# Designing a minibinder for an Rrf2 family regulator

How can a small helical protein grip a surface where charged side chains, exposed loop backbone and nonpolar patches lie close together? Polar groups need partners to replace the water they lose, while nonpolar groups need a close fit. This is the problem posed by a site on an Rrf2 family transcriptional regulator from unclassified Candidatus Cloacimonadota. Nothing here has been made or assayed, so all structures and binding effects are predictions.

The target sequence, possibly one domain of the protein: MAINTRTEYALRALLEILNSDGEAVSAAEICRRQMLPKKYIEHLLAGLKAAALVSSTAGARGGYILARTPDQIRLHDIMQAVDDTSWELGCNGKDDKYCLGADCGLHGIWNEIAEKLHNTLQEYTLAYIFEQNKTRETT

The starting binder, 75 residues long: GLQEATVRAAEEHAKLMSPESRRTLLEIARLVREGGPAVRRAIRLLIRLIAKEGKRFPPEAAEVWPLLMAFRRSQ

Folding the sequences together gives this model.
């Protein structure tokens, strides 16, 4: 499974915010440290804020802080916040004129697989990812 | 204030944890009591504890994070 660029960059922004030990971090600083395009990151941060994963602070040193405990920010939450649907699977009984509807035996199978994928993505919290990323000495 | 509330929360919730995690929460409390640069080390230890415990992290202990963040920012 390949991670969408929006999800990767959003995750790197969140890791940078967590790495700042409770200090608010500006979009400019995130971009400088992660070497990411500023306007793109500002767009992603707006999505993360709208999803209540980060909060912004006003004033001379405006910036971003986490809005939740880092174990309450899951990879699935980040994906939804940046509209990454690349992991979603299944038929949800869509109104296709060739859909069998309630007589379709495949609906249950797609839902089962989708639920397993969803549960797997719930296991990866920002706190966990932060600790694993730190131990790899990434530059 | 926030410093004392954070220390109290860490010490109270340490009693609910495994011996290893209890030692970590008590070290966090000591670092918060010390203050200054030590608070950053307390934050890093709490992140590690949260990551290690995963779903086993008791909801009551989750109170420590917002208190520690508020204390850090009250500098």

The binder meets the target mainly through its helices 3 and 4. Each candidate adds one substitution to the best design so far, and the change is kept only if the prediction improves.

## R40Q

What happens when the binder's Arg40, in helix 3, becomes glutamine? The modelled interaction gets weaker. Both side chains only graze the target's Asp21, so the contacts do not explain the difference. One possibility is that a positive charge helps near this carboxylate even without a close pairing.

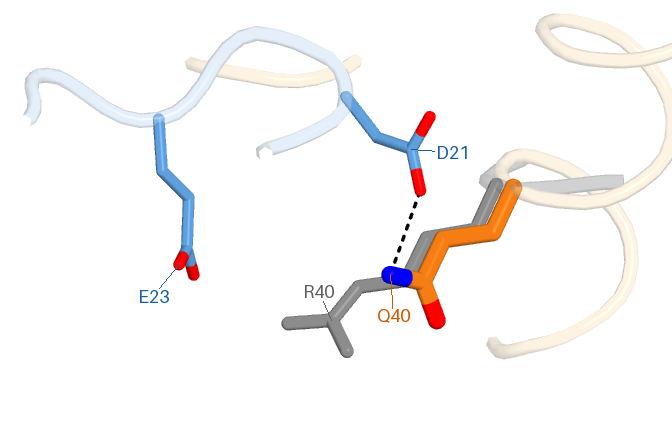
R40Q is shown with the target's Asp21 and Glu23, with the old side chain gray, the new one orange and target residues blue. Each close-up shows one of several predicted models, with close polar atoms joined by dashes; the description keeps to bonds found in a majority of the models.

## R73W

How does tryptophan fare in place of the binder's Arg73, in helix 4? It is predicted to be very harmful. The arginine rests against Ile65 on a target strand, whereas the candidate has no reliable placement on the target. A rigid indole may not fit where a flexible chain does.

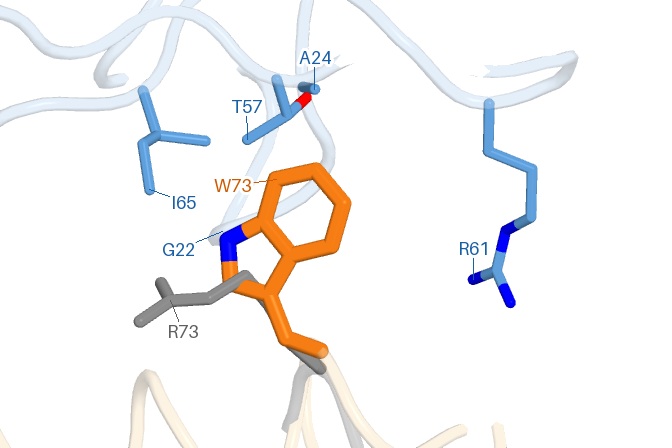
R73W is shown with the target's Gly22, Arg61 and Ile65.

## R40D

What does aspartate do at binder position 40? The modelled interaction gets much weaker, and the binding arrangement becomes uncertain. Arg40 lies near the target's Asp21, so the substitution probably sets acid against acid. That would explain why reversing the charge costs more than removing it.

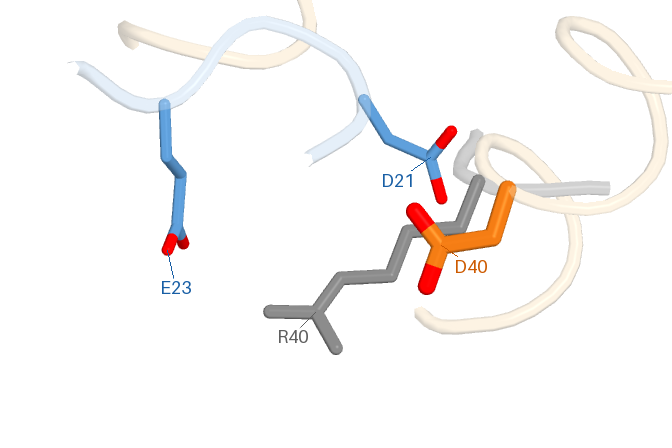
R40D is shown with the target's Asp21 and Glu23.

## R72H

What follows if histidine replaces the binder's Arg72, in helix 4? The substitution is predicted to do great harm, leaving no dependable model of the complex. Arg72 hydrogen-bonds to the backbone of the target's Asp21, lies along Gly22 and Glu23, and forms a salt bridge with Glu23. Shorter and mostly neutral, histidine probably cannot do all of this.

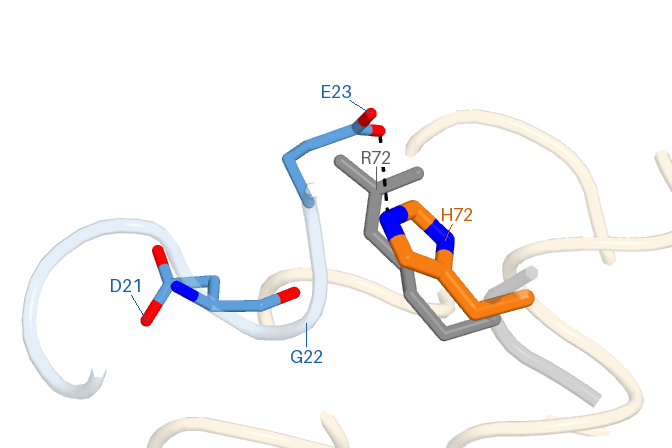
R72H is shown with the target's Asp21, Gly22 and Glu23.

## R72E

And glutamate at the same position? The modelled interaction gets far weaker, again without a settled placement. A carboxylate cannot donate Arg72's hydrogen bond to the target backbone, and it would be expected to repel the target's Glu23.

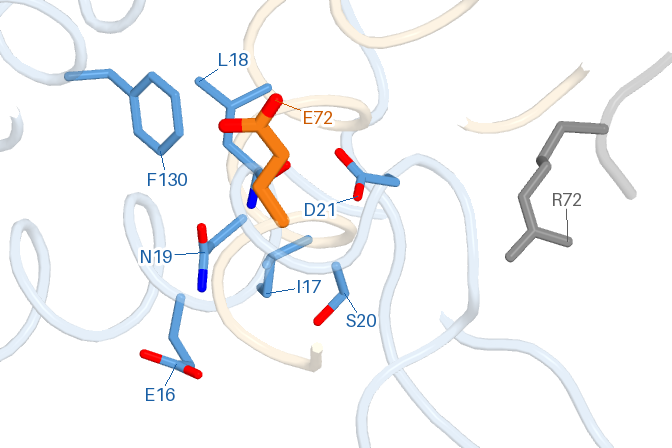
R72E is overlaid on the earlier design's pose, with target residues including Asn19, Ser20 and Asp21.

## I43R

What is the effect of arginine in place of the binder's Ile43, in helix 3? It is predicted to be severely harmful. Ile43 sits against the target's Asp21, but the candidate cannot be positioned with confidence. Although arginine complements that charge, it may be too long here, or may crowd the binder's Arg40 and Arg44.

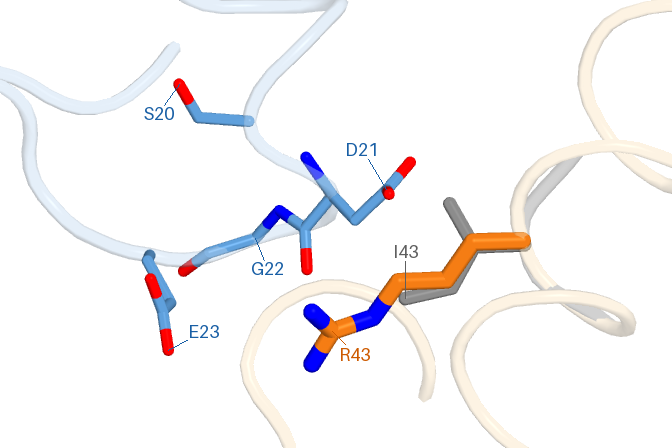
I43R is overlaid on the earlier design's pose, with the target's Ser20, Asp21, Gly22 and Glu23.

## R44W

What comes of changing the binder's Arg44, in helix 3, to tryptophan? The modelled interaction weakens sharply, and no clear binding mode emerges. Arg44 hydrogen-bonds to the side chain and backbone of the target's Asn19 and makes a salt bridge with Asp21. An uncharged indole is unlikely to reproduce that polar network.

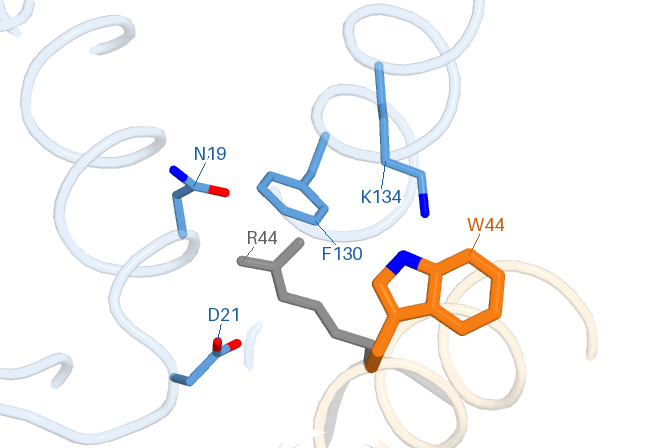
R44W is overlaid on the earlier design's pose, with the target's Asn19, Asp21, Phe130 and Lys134.

## K55L

How does the design respond when Lys55, in a binder loop, becomes leucine? The change is predicted to be highly harmful. Lys55 forms a salt bridge with the target's Glu123, which leucine cannot do, and the candidate's placement is uncertain. Losing that pairing may be the cause, though the loop's shape could also suffer.

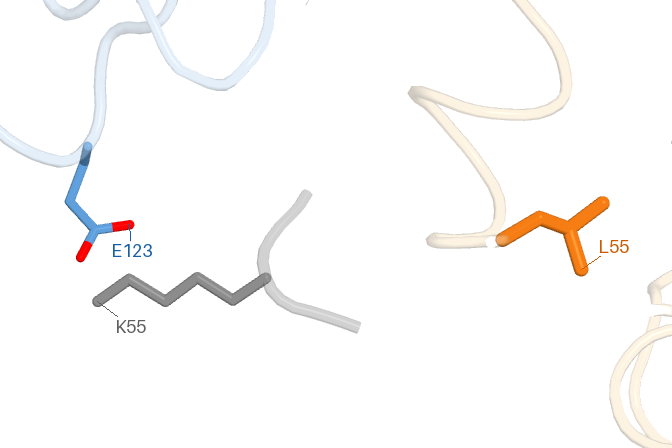
K55L is overlaid on the earlier design's pose, with the target's Glu123.

## A51Y

What does tyrosine do in place of the binder's Ala51, in helix 3? The modelled interaction gets much weaker. The alanine methyl nestles against Ala127 and Glu131 on a target helix, while the tyrosine version yields no trustworthy complex. The helices seem to approach too closely to admit a ring.

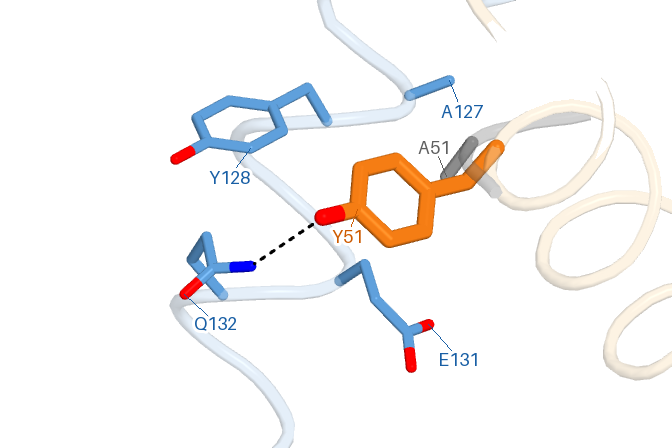
A51Y is shown with the target's Ala127, Tyr128 and Glu131.

## R72K

What if the binder's Arg72 becomes lysine? This is predicted to be harmful, though less so than histidine or glutamate. Lysine keeps the salt bridge with the target's Glu23 but loses the hydrogen bond to the Asp21 backbone and the close fit along Gly22 and Glu23. Charge apparently does part of the job, and arginine's broad guanidinium group the rest.

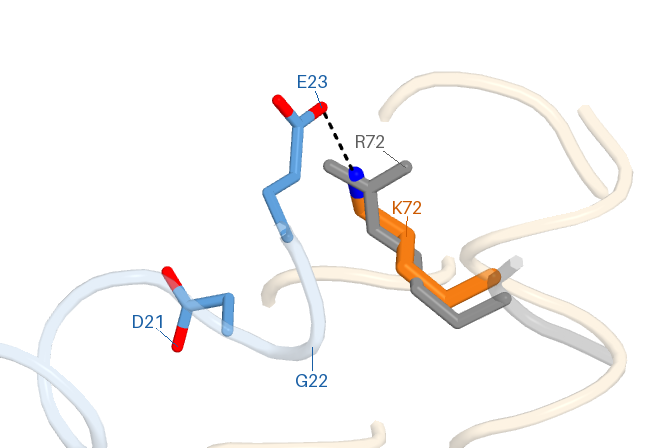
R72K is shown with the target's Asp21, Gly22 and Glu23.

## A51P

How does proline fare at binder position 51? The modelled interaction becomes far weaker, with no reliable arrangement to replace alanine's fit against the target's Ala127 and Glu131. Proline is compact, but it lacks a backbone NH and probably distorts the helix that presents this surface.

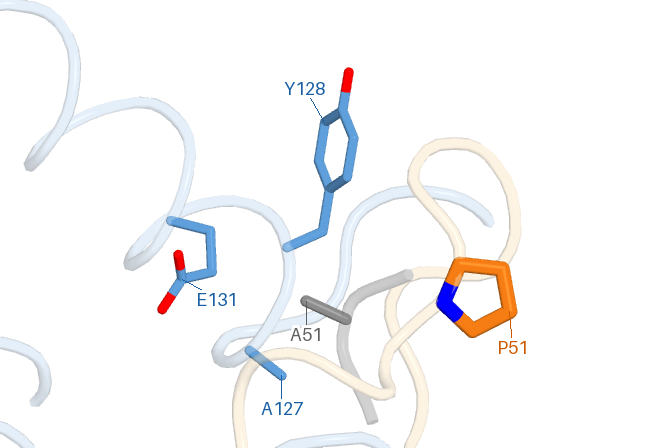
A51P is overlaid on the earlier design's pose, with the target's Ala127, Tyr128 and Glu131.

## R44L

What about leucine for the binder's Arg44? Great harm is predicted, and the binder's position is left in doubt. Leucine offers neither hydrogen bonds to the target's Asn19 nor a charge for Asp21. Taken with tryptophan, this suggests that hydrophobic surface cannot replace the polar contacts.

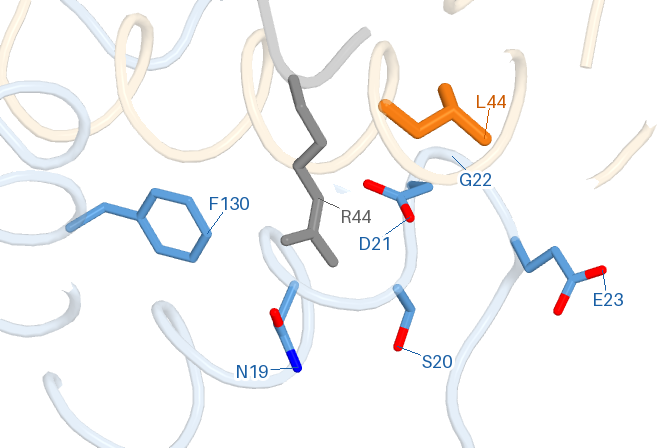
R44L is overlaid on the earlier design's pose, with target residues including Asn19, Asp21 and Phe130.

## A51R

What happens with arginine at binder position 51? The modelled interaction gets very much weaker. Arginine could in principle pair with the target's Glu131, which Ala51 touches, yet no convincing complex forms. Lack of room seems to outweigh any charge attraction.

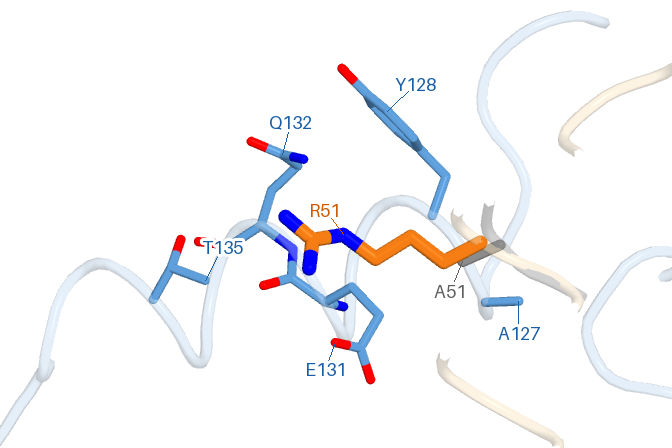
A51R is overlaid on the earlier design's pose, with target residues including Ala127, Tyr128 and Glu131.

## A51H

And histidine in place of the binder's Ala51? It too is predicted to be very harmful, giving no secure placement. Even this smaller ring appears to be too much against the target's Ala127 and Glu131. The results at this position point to a need for a tiny, helix-friendly residue.

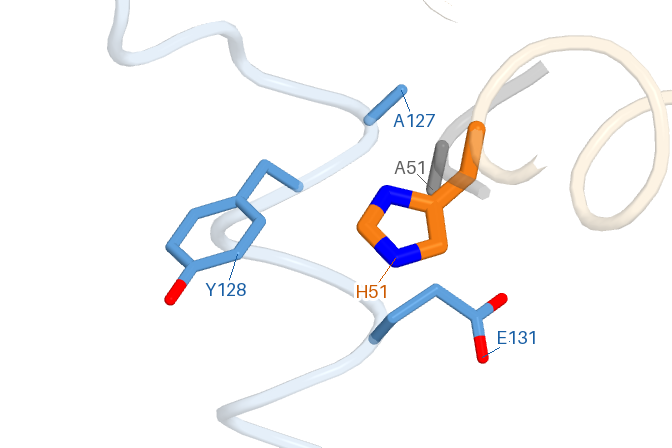
A51H is shown with the target's Ala127, Tyr128 and Glu131.

## I50K

What does lysine do in place of the binder's Ile50, in helix 3? The modelled interaction weakens greatly, and the arrangement becomes unreliable. Ile50 fits against the target's Pro70, Asp71 and Ala127. Despite the nearby acid, this spot probably favors a nonpolar group over a partly buried charge.

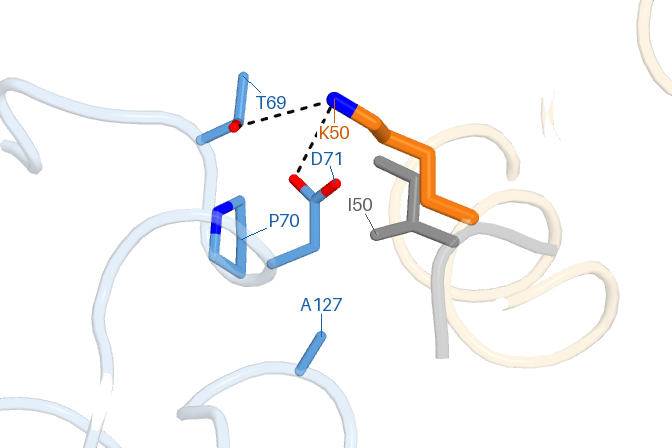
I50K is overlaid on the target's Thr69, Pro70, Asp71 and Ala127 in close-up.

## P66F

What follows when the binder's Pro66, in helix 4, becomes phenylalanine? The modelled interaction gets stronger. Proline makes no consistent contact with the target, whereas the phenyl ring lies against the target loop at Ala67, Arg68 and Thr69. The added surface is a likely reason, and removing a proline may also steady the helix. P66F is carried forward in the best design so far.

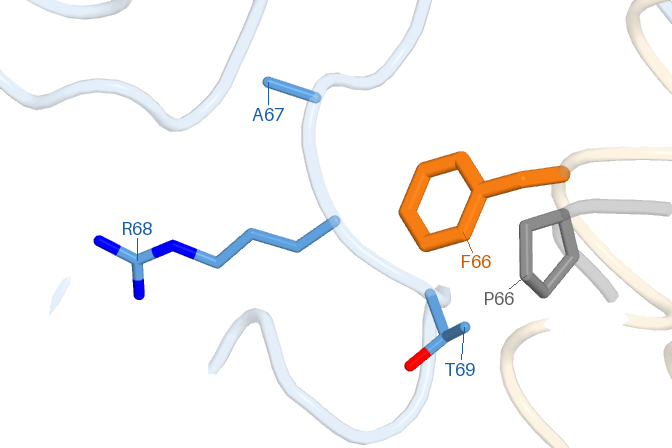
P66F is shown with the target's Ala67, Arg68 and Thr69.

## F57L

How does leucine fare in place of Phe57, in a binder loop? It is predicted to be harmful, so Phe57 stays. Both residues merely brush the target's Asp71, and the contacts leave the loss unexplained. The phenyl ring may help support the binder's own structure.

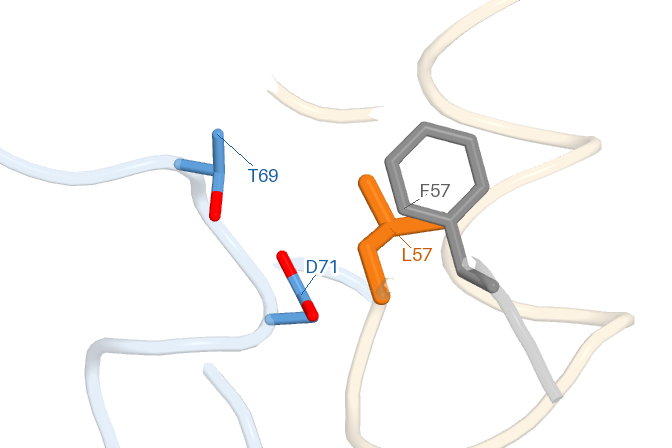
F57L is shown with the target's Thr69 and Asp71.

## I50M

What is the effect of methionine at binder position 50? It is predicted to be helpful. In the best design so far, Ile50 touches the target's Pro70 and Asp71; methionine keeps these contacts and also reaches Thr69. Elsewhere, the binder's Arg44 gains contact with the target's Phe130, and the binder's Ile47 with the target's Ala127. A flexible chain that, unlike lysine, is uncharged may let helix 3 settle more closely. I50M is kept alongside P66F.

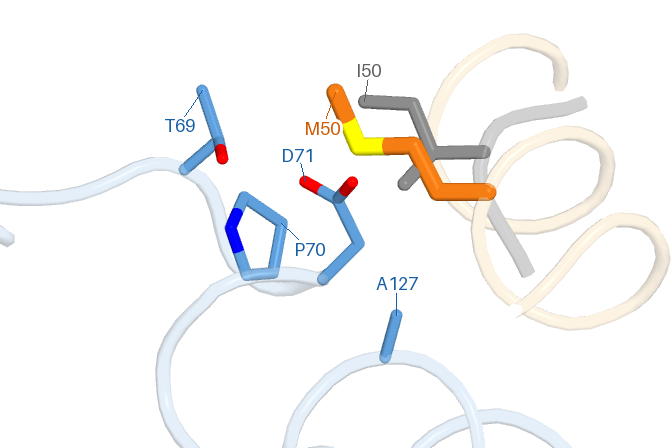
I50M is shown with the target's Thr69, Pro70, Asp71 and Ala127.

## F57H

What if the binder's Phe57 becomes histidine? The modelled interaction gets weaker, and the substitution is dropped. A faint contact with the target's Asp71 gives way to an equally faint one with its Gln72, which explains little. Since leucine also falls short, the loop may need a ring that is both large and nonpolar.

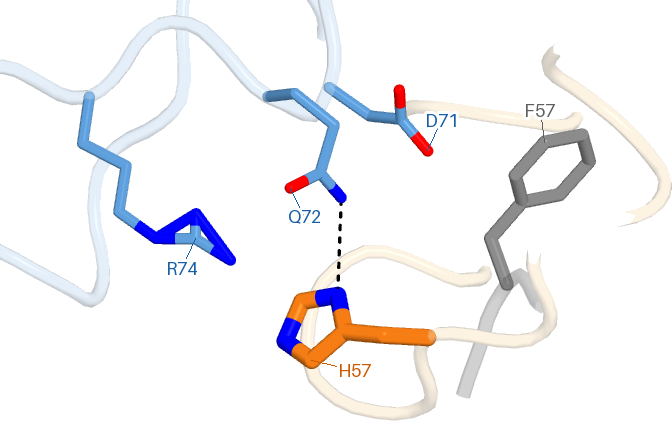
F57H is shown with the target's Asp71, Gln72 and Arg74.

## The resulting design

The best design overall carries P66F and I50M. Its modelled interaction is much stronger than that of the starting binder, and its interface is predicted with confidence.

Its sequence: GLQEATVRAAEEHAKLMSPESRRTLLEIARLVREGGPAVRRAIRLLIRLMAKEGKRFPPEAAEVWFLLMAFRRSQ

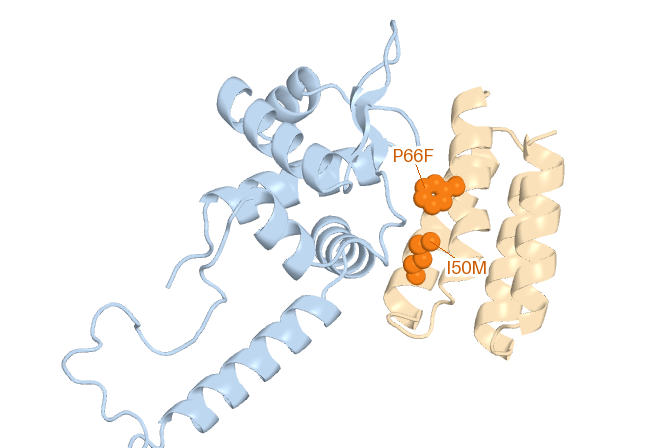
The final complex shows the target in pale blue and the binder in pale orange, with side chains that differ from the start as orange spheres.

## What this target wants from a binder

The predictions favor arginines around the target's acidic loop. In the final model, the binder's Arg40 and Arg44 pair with the target's Asp21, and Arg44 also hydrogen-bonds to Asn19. The binder's Arg72 engages the target's Glu23 and the Asp21 backbone, while Arg73 hydrogen-bonds to the Gly22 backbone. Lysine is preferred to leucine at binder position 55.

Nonpolar side chains supply the close fit. The binder's Met50 and Phe66 cover the target loop from Ala67 to Asp71, Ile43 rests against the target's Asp21, and Ala51 seems to need to stay small against the target's Ala127 and Glu131. Phenylalanine is favored at binder position 57 despite little direct contact. The binder's Ile47 and Trp65 touch the target's Leu18, and its Arg48 pairs with the target's Glu131, but these positions have not been varied.

The predictions argue against acids at binder positions 40 and 72, hydrophobic replacements for Arg44, tryptophan at 73, and bulk or proline at 51. They also discourage arginine at 43 and lysine at 50: a nearby acid on the target is not, by itself, reason enough to add a positive charge.